The target was a bacterial polymerase nucleotidyl transferase domain-containing protein.

Target sequence: MELSENQIPEFRSDGYLPEGLYVATEAEVSFRFGGTGRRRRLVLRVRRWIELAREVEAKRMLIDGSFITAKSEPDDVDAVVWLPLDFESQVATGSEGATELEQMLLTRRPEELFAAEDETDWQEWIKFFSRTREADGRRKGLVEVAL

Starting minibinder sequence: GLLQQLRDFFYHIQRQRKEHFMRQREYRIAAAATGSEEIVEIEAEEGPEFRAMMAVLLPRYFALSGEAIAQVAAERQ

Backbone model:
């Protein structure tokens, strides 16, 4: 089995990933971004979201936020989970992962976890999160988690 | 029924929250891109009355959903 062609590249001099969507495993995310005390708390958050995404058989998942930048003490991590077509059915049958994920999304606890419902939503989230808050509107890369 | 109506309502609210979140951030970026040093603070649409309503309706939805799940499980016994 070959390694992913979307290995996470080095940060640019401005601390952002180059534009692109880079597929990485949970282990690769933890290794690259999980080195400090604050980063360890963020990694635990991401790992829980990955567990839920896998449990419901989400189509794709991406992460964003200062967590995937060169910032030494990142403030946040965001995630978008592309929900499976049968998500509502999973909730209705009492799947633990589905009910917990729905609760997080509907209560906005955490506020940093988002859902995409279709391809259009997914592409809108990528476009939205790829734009930095820098005054010149420069763009950056995102990380997709291999589920 | 009431469960489905609440579900439709909450997912509608979630889509509105996404749109608001995206608009708010785009306004901030656009203001910065034009060289404006004024940052437009967009008040959250969800005021205290809305939050109070959600504090009642969300637990009701979760309770009804749980009851429906339990009823299905019991029927399969």
């Amino acid at each position: 089995m070959e390694l992913s062609e979307n290995q996470i590249p080095e940060f640019r001099s401005d601390g952002y990933l180059p534009e692109g969507l880079y597929v990485a495993t949970e282990a690769e995310v933890s290794f690259r971004f999980g080195g400090t005390g604050r980063r360890r708390r963020l990694v635990l958050r991401v790992r829980r979201w990955i567990e839920l995404a896998r449990e419901v058989e989400a189509k794709r998942m991406l992460i964003d936020g200062s967590f995937i930048t060169a910032k030494s003490e990142p403030d946040d991590v965001d995630a978008v989970v592309w929900l499976p077509l049968d998500f509502e059915s999973q909730v209705a049958t009492g799947s633990e992962g589905a009910t917990e994920l729905e609760q997080m999304l509907l209560t906005r606890r955490p506020e940093e976890l988002f859902a995409a419902e279709d391809e259009t939503d997914w592409q809108e989230w990528i476009k939205f999160f790829s734009r930095t808050r820098e005054a010149d509107g420069r763009r950056k890369g995102l990380v997709e988690v291999a589920l | 029924g009431l469960l489905q109506q609440l579900r439709d309502f909450f997912y509608h609210i979630q889509r509105q929250r996404k749109e608001h979140f995206m608009r708010q951030r785009e306004y901030r970026i656009a203001a910065a891109a034009t060289g404006s040093e004024e940052i437009v603070e967009i008040e959250a649409e969800e005021g205290p009355e809305f939050r109070a309503m959600m504090a009642v309706l969300l637990p009701r939805y979760f309770a009804l959903s749980g009851e429906a799940i339990a009823q299905v499980a019991a029927e399969r016994q």

Every structure and every effect on binding described here was predicted by computation, not measured.

## Step 1: R7N+Y11K+K18I

The triple swap R7N+Y11K+K18I sharply reduced predicted binding, so the starting design remained the incumbent, the best design so far. In it, binder Arg7 formed salt bridges with target Glu88 and Glu102, and binder Lys18 with target Asp121 and Glu124. Binder Tyr11 hydrogen-bonded to target Glu102. The variant could not be placed reliably on the target. Removing two positive charges from acidic surroundings was a plausible cause, though no single swap could be blamed.

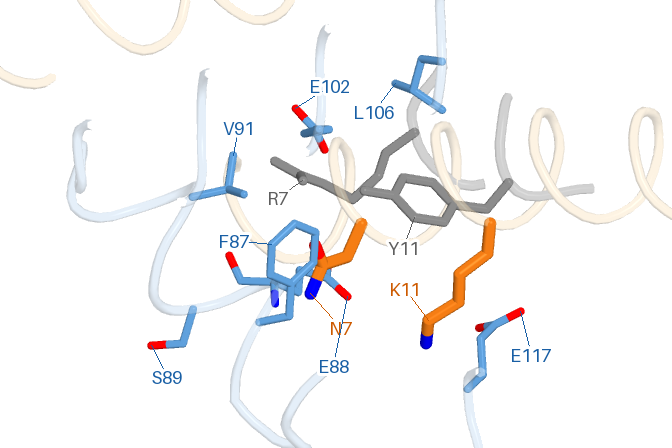
Y11K and R7N laid onto the earlier pose near target Glu88, Glu102 and Leu106, with old side chains gray, new ones orange and target residues blue. Dashes in these pictures mark polar contacts in a single prediction; some don't hold up in repeat predictions, and the text doesn't count them.

## Step 2: Y61R

With Y61R, the modelled interaction got weaker. Tyr61, on the binder's second helix, had hydrogen-bonded to target Glu102 and rested against both it and Leu106. Arginine kept the leucine contact and formed salt bridges with target Glu88 and Glu102, but the binder shifted, and its Gln4 and Arg7 lost their bonds to that Glu88. The new charge pairs apparently did not repay the loss of the ring and the older contacts.

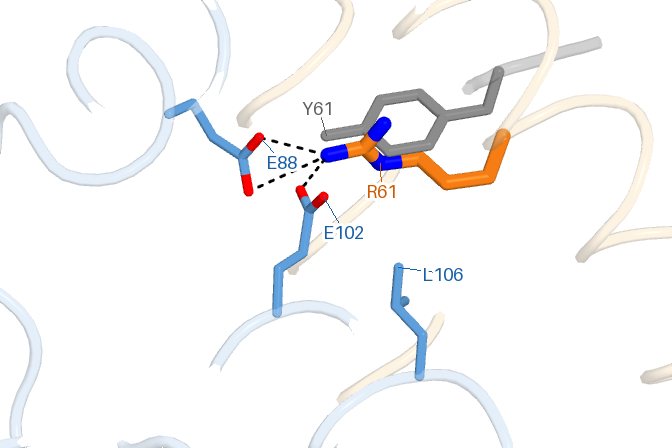
Y61R beside target Glu88, Glu102 and Leu106, with the old binder laid onto the new pose.

## Step 3: Y11M+R25M+S65W

Predicted binding was essentially unchanged by Y11M+R25M+S65W, and the incumbent stayed. In a shifted pose, binder Met11 lay against target Ala115 and Glu117, whereas tyrosine had met Glu102 and Leu106. Binder Met25 gave up a hydrogen bond to the backbone of target Arg131 but removed a positive charge beside target Arg133. Binder Trp65 reached target Val91 and Ala92. Gains and losses may have cancelled.

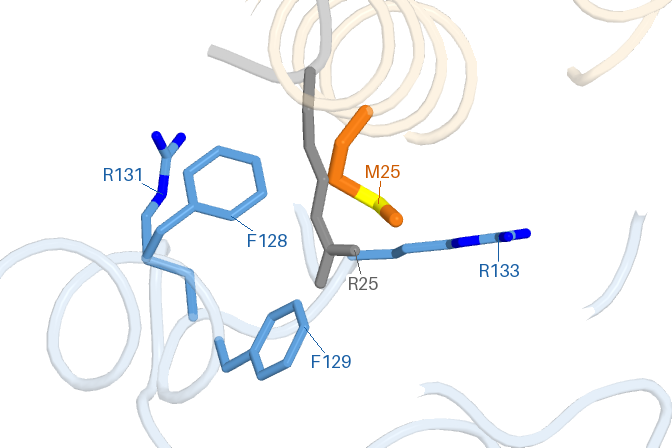
R25M among target Phe128, Phe129, Arg131 and Arg133.

## Step 4: Y11E+K18V+Y61H

Y11E+K18V+Y61H was far inferior by the score and yielded no trustworthy pose. The swaps replaced both binder tyrosines that had hydrogen-bonded to target Glu102 and covered target Leu106. They also removed the lysine that paired with target Asp121 and Glu124. A more negative binder probably suited this acidic surface poorly, but there were no dependable new contacts to confirm it.

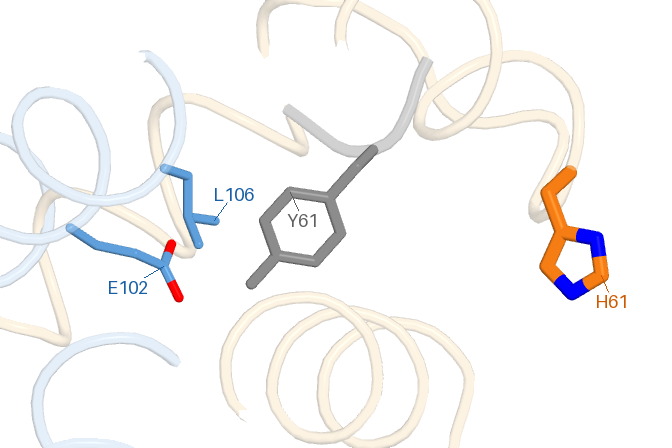
Y61H laid onto the earlier pose, next to target Glu102 and Leu106.

## Step 5: R25E

R25E improved predicted binding and was carried forward in the new incumbent. Arg25, on the binder's first helix, had hydrogen-bonded to the backbone of target Arg131 while holding its positive charge close to target Arg133. Glutamate formed a salt bridge with that Arg133 and still leaned on target Phe128. In this design, turning repulsion into attraction seemingly outweighed the loss of the backbone bond and of two distant bonds to target Glu88.

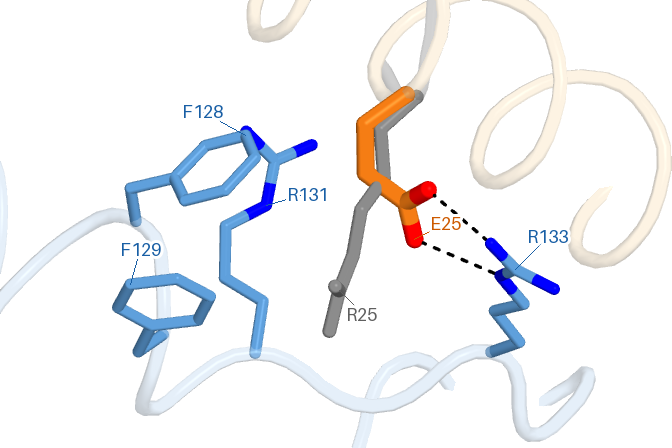
R25E with target Phe128, Arg131 and Arg133.

## Step 6: F10W+M22R+E25V

The combination F10W+M22R+E25V was predicted to destabilize the complex greatly. Binder Trp10 reached more of the target than phenylalanine had, adding Phe87, Glu102, Leu105 and a hydrogen bond to Glu117. However, binder Arg22 lost methionine's packing against target Glu124 and Trp125, and binder Val25 could not pair with target Arg133. The pose also moved, separating binder Tyr11 from target Glu102. Richer contacts at one position evidently did not offset the other changes.

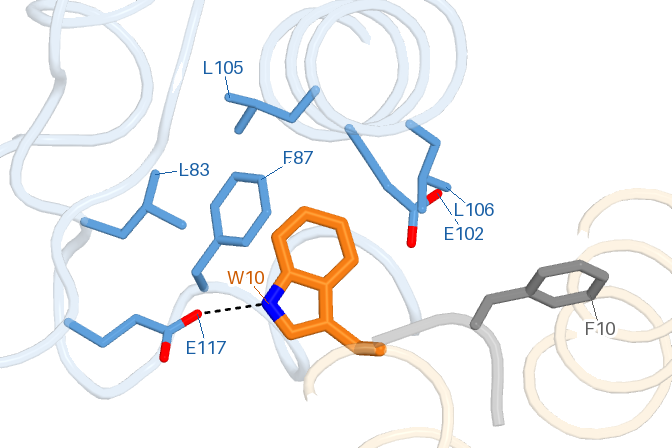
F10W amid target Phe87, Glu102, Leu105, Leu106 and Glu117.

## Step 7: Q14R+M22E+E25D

After Q14R+M22E+E25D, the modelled interaction was much weaker, and the binder's placement was uncertain. Binder Gln14 had only grazed the target, but binder Met22 had lain across target Glu124, Trp125 and Phe128. Glutamate there would bring a negative charge to an acidic and aromatic patch, while the shorter aspartate at binder position 25 might reach target Arg133 less easily. Neither explanation was tested alone.

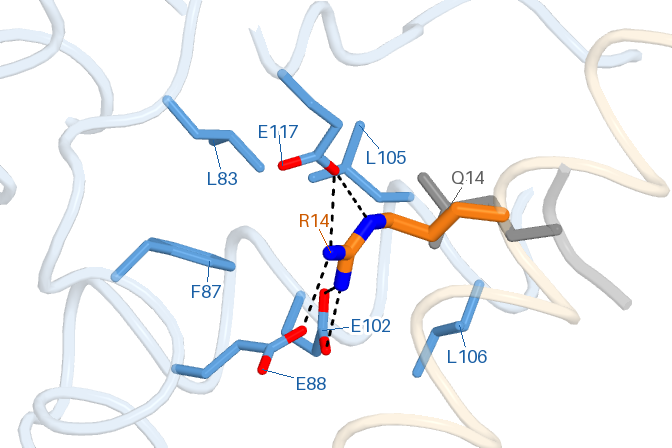
Q14R near target Glu102, Leu105, Leu106 and Glu117.

## Step 8: M22Y

M22Y on its own greatly reduced predicted binding. Of methionine's partners on the target, Glu124, Trp125 and Phe128, tyrosine retained only the last. Farther along the first helix, binder Tyr11 lost its packing against target Leu106, and binder Arg17 its hydrogen bond to that residue's backbone. A flexible nonpolar chain probably fitted this surface in a way that a rigid ring could not.

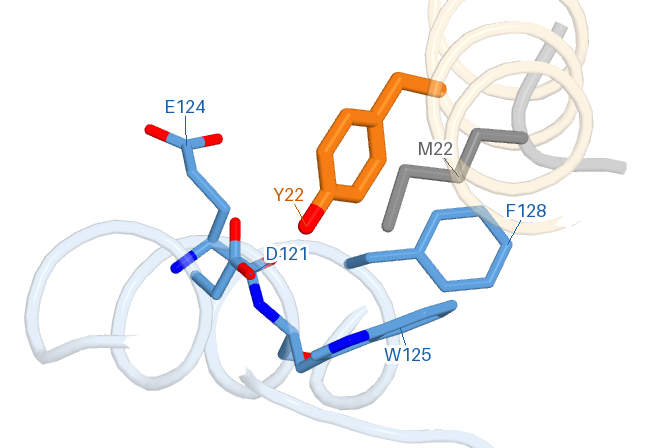
M22Y beside target Asp121, Glu124, Trp125 and Phe128.

## Step 9: F21L

The F21L variant was inferior to the incumbent by the score. Binder Phe21 had nestled in an aromatic cluster made of target Phe114, Trp125, Phe128 and Phe129. Leucine touched the first three but fell short of the fourth, and binder Arg17 again lost its backbone hydrogen bond. Hydrophobicity alone appeared insufficient here, with the ring's reach and flat shape likely mattering too.

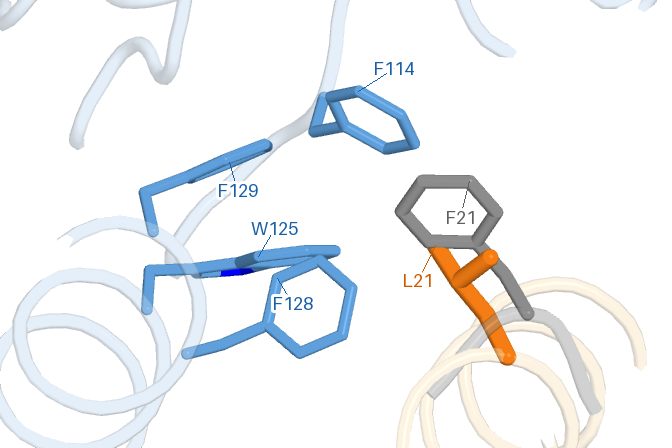
F21L within target Phe114, Trp125, Phe128 and Phe129.

## Step 10: F21L+M22Y+E25W

Together, F21L+M22Y+E25W made the modelled interaction far weaker. Binder Leu21 and Tyr22 showed the same gaps in packing as they had separately. Binder Trp25 spread over target Phe128, Arg131, Thr132 and Arg133, at the price of the salt bridge. Its broad surface did not rescue two swaps that had each been unfavorable alone.

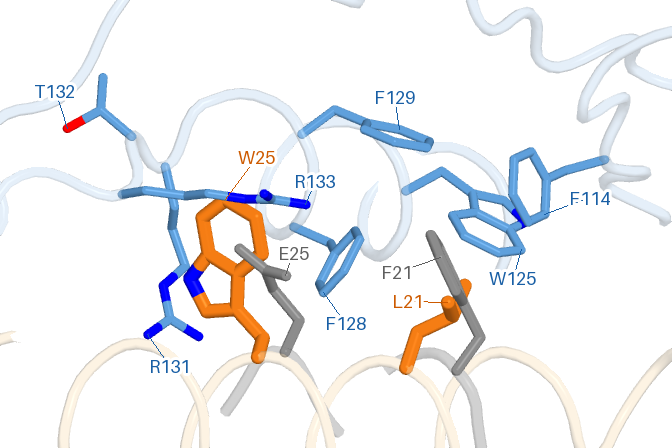
F21L and E25W with target Phe114, Trp125, Phe128, Arg131 and Arg133.

## Step 11: L58Q

L58Q was predicted to destabilize the complex. Leu58, on the binder's second helix, had sat against target Leu106 and Thr107. Glutamine kept the threonine contact but exchanged packing against the leucine for a hydrogen bond to its backbone. A polar group must shed water to make such a bond, which may explain why it was a poor substitute for nonpolar contact.

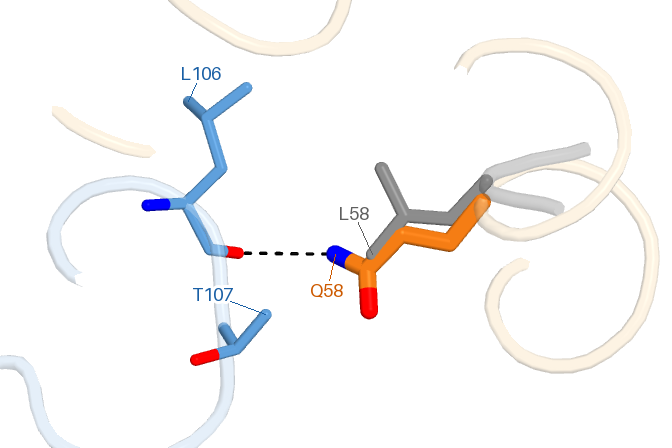
L58Q next to target Leu106 and Thr107.

## Step 12: F10I+R17K+E25Q

Predicted binding fell with F10I+R17K+E25Q. Binder Ile10 still touched target Leu106. Binder Lys17, however, lost arginine's hydrogen bond to that residue's backbone and its packing against target Arg108, while staying near the latter's positive charge. Binder Gln25 contacted target Arg133 without a salt bridge. Each swap looked conservative, yet two removed specific polar interactions, and their shares of the loss could not be separated.

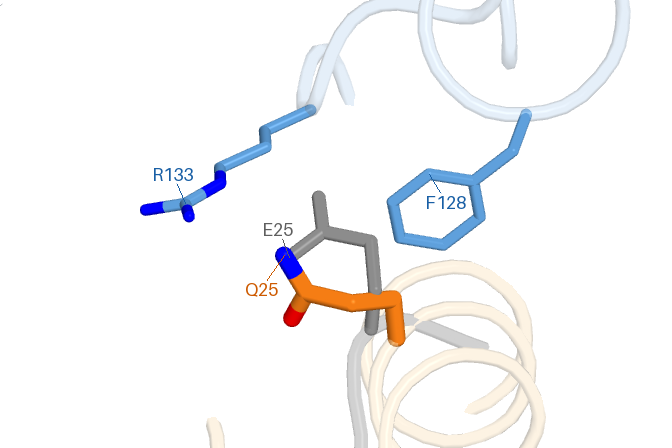
E25Q alongside target Phe128 and Arg133.

## Step 13: R28K+S65G+I69R

By the score, R28K+S65G+I69R was far inferior. Binder Lys28 stayed near the like charge of target Arg133, and binder Gly65 lost a faint contact with target Val91. Binder Arg69 kept isoleucine's target partners, Thr93 and Gly94, and added Ala92, Thr99 and a hydrogen bond to the Val91 backbone. These contacts did not explain so large a drop. Glycine may have loosened the second helix.

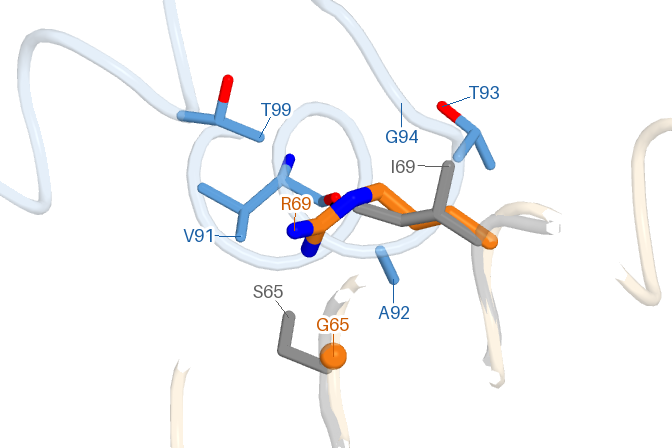
I69R and S65G near target Val91, Ala92, Thr93, Gly94 and Thr99.

## Step 14: R17K+Y61V+F62W

The swaps R17K+Y61V+F62W weakened the modelled interaction. The binder repositioned, and its Lys17 hydrogen-bonded to the backbone of target Leu105 and Leu113. Binder Val61 and Trp62 touched only target Leu106, giving up target Glu102, Gln103 and Thr107. Binder Tyr11 also let go of target Glu102, so both tyrosine hydrogen bonds to it were gone, a likely part of the cost.

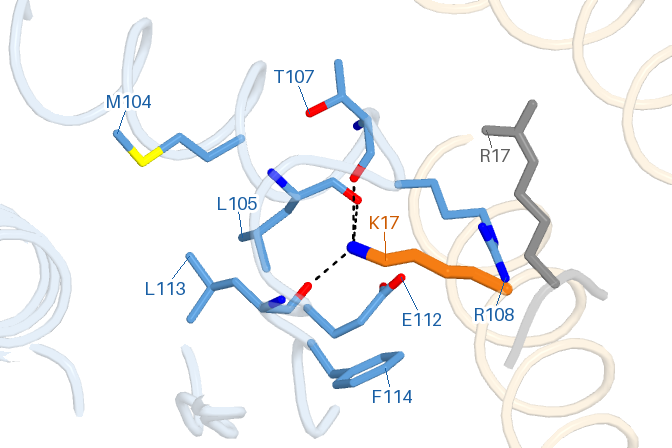
R17K among target Leu105, Arg108, Glu112, Leu113 and Phe114.

## Step 15: F10L+E26R+R76A

F10L+E26R+R76A reduced predicted binding. Binder Leu10 only brushed target Leu106, where phenylalanine had packed against it. Binder Arg26 brought a positive charge close to target Arg131, and binder Ala76 lost a marginal contact with target Thr93. Thinner packing and new repulsion were both reasonable suspects.

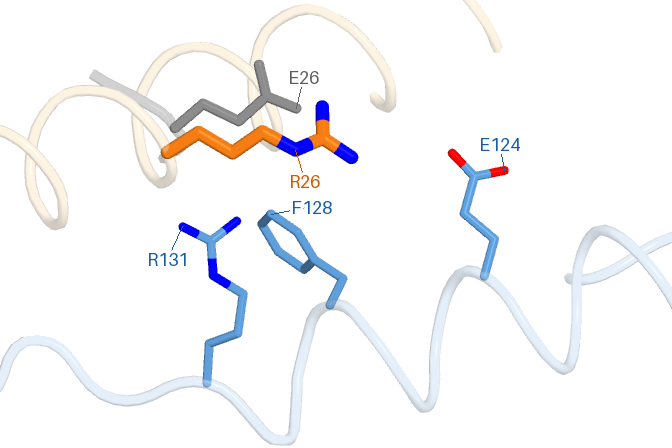
E26R with target Glu124, Phe128 and Arg131.

## Step 16: R28G

The single swap R28G proved inferior by the score. Binder Arg28 had been close to the like charge of target Arg133, and glycine made no lasting contact, so the contacts offered no explanation. Glycine favors helices much less than arginine does, and a less stable first helix could have outweighed any relief from repulsion.

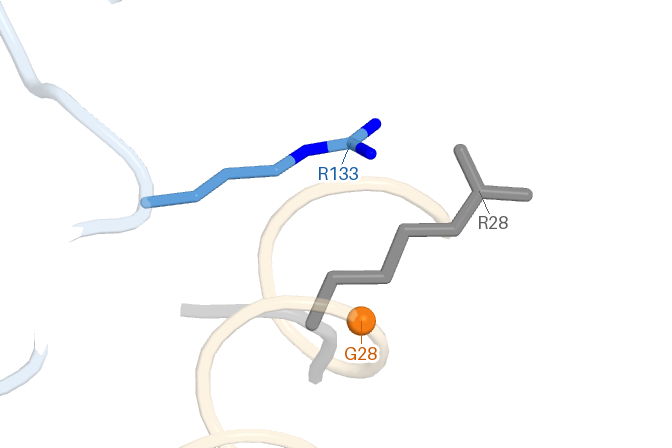
R28G beside target Arg133.

## Step 17: Y11Q+Q14T+P48A

Y11Q+Q14T+P48A was predicted to stabilize the complex, and all three swaps joined R25E in the incumbent. Binder Gln11 gave up tyrosine's contacts with target Glu88, Glu102 and Leu106 and merely skimmed target Glu117. Binder Thr14 settled against target Ala115, while binder position 48 had no steady contact before or after.

The pose shifted, and the unchanged binder Phe10 gained target Leu83, Phe87 and Glu88 as partners. Better seating of that ring may have supplied the gain, although alanine could also have steadied the second helix in place of proline. No swap could be credited individually.

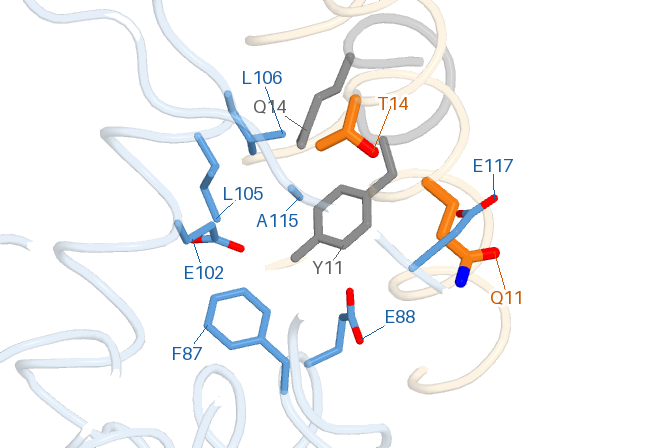
Y11Q and Q14T near target Glu88, Glu102, Leu106, Ala115 and Glu117.

## Step 18: F10I

Against the new incumbent, F10I lowered predicted binding. Binder Phe10 had occupied a site lined by target Leu83, Phe87, Glu88, Glu102, Leu105 and Leu106. Of these, isoleucine reached only Phe87, Glu88 and Leu106. With no contact changes elsewhere, the simplest inference was that the smaller, branched side chain left the site underfilled.

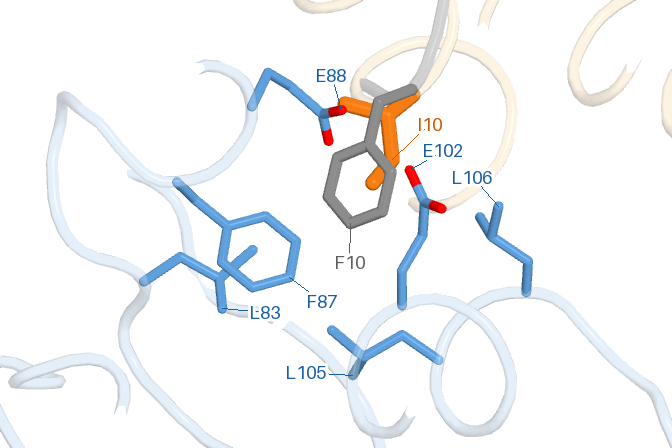
F10I amid target Leu83, Phe87, Glu88, Glu102, Leu105 and Leu106.

## Step 19: E25R+V56E+V72I

E25R+V56E+V72I left predicted binding about level and was not adopted. Binder Arg25 again faced the like charge of target Arg133 but recovered its hydrogen bond to the backbone of target Arg131. Binder Glu56 made no steady contact, and binder Ile72 met target Ala92 and Thr93 as valine had. The contacts did not reveal why reversing R25E cost so little. The other swaps may have compensated, or glutamate may have mattered less in this pose.

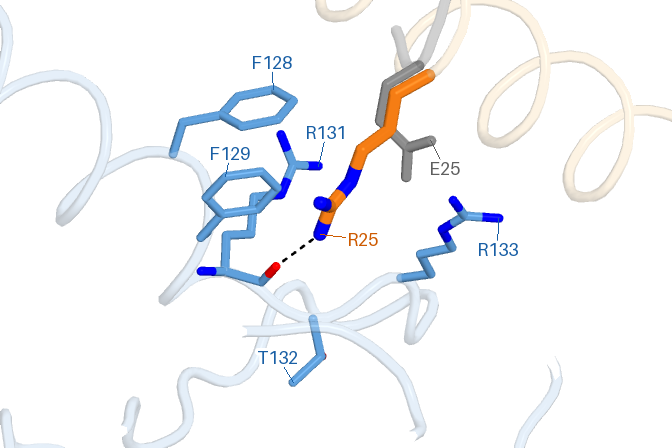
E25R with target Phe128, Arg131, Thr132 and Arg133.

## The resulting design

The best design overall carried Y11Q+Q14T+R25E+P48A. It was superior to the start by the score, and its interface was predicted with confidence.

Final sequence: GLLQQLRDFFQHITRQRKEHFMRQEEYRIAAAATGSEEIVEIEAEEGAEFRAMMAVLLPRYFALSGEAIAQVAAERQ

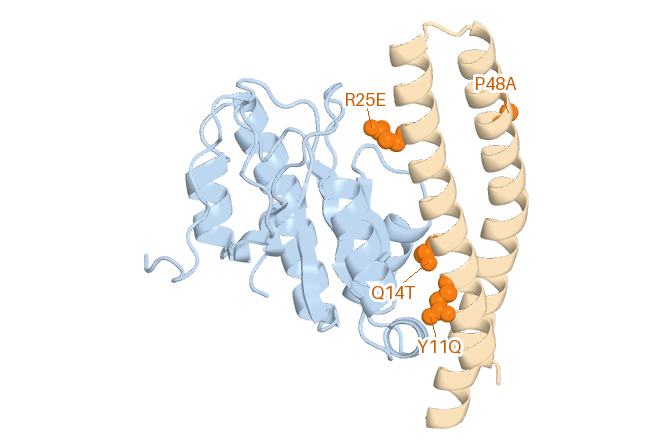
The whole final complex, with the target pale blue, the binder pale orange and the side chains that differ from the start as orange spheres.

## What the predictions favored

The predictions favored two phenylalanine anchors on the binder's first helix: Phe10 in the site around target Leu83, Phe87, Leu105 and Leu106, and Phe21 among target Phe114, Trp125, Phe128 and Phe129. Smaller aliphatic residues were inferior at both. Next to the second anchor, flexible binder Met22 was much preferred to tyrosine. On the second helix, binder Leu58, Tyr61 and Phe62 covered target Leu106, and single swaps supported a nonpolar residue at 58 and tyrosine over arginine at 61.

Complementary charges surrounded this core. Binder Arg15, Arg17 and Lys18 paired with target Glu117, Glu112 and the Asp121/Glu124 pair, respectively, although none was tested alone. Binder Glu25 and Glu26 met target Arg133 and Arg131, with the advantage of glutamate at 25 apparently depending on context. Smaller polar residues at binder positions 11 and 14 were favored as a set with Ala48.

The predictions argued against shrinking the anchors or replacing Met22 with a ring. Less directly, they also discouraged a charge at that position, removing positive residues that faced the target's acids, and putting glycine in the helices. Extra contacts at one position were a poor guide, since several variants gained them while the modelled interaction as a whole got weaker.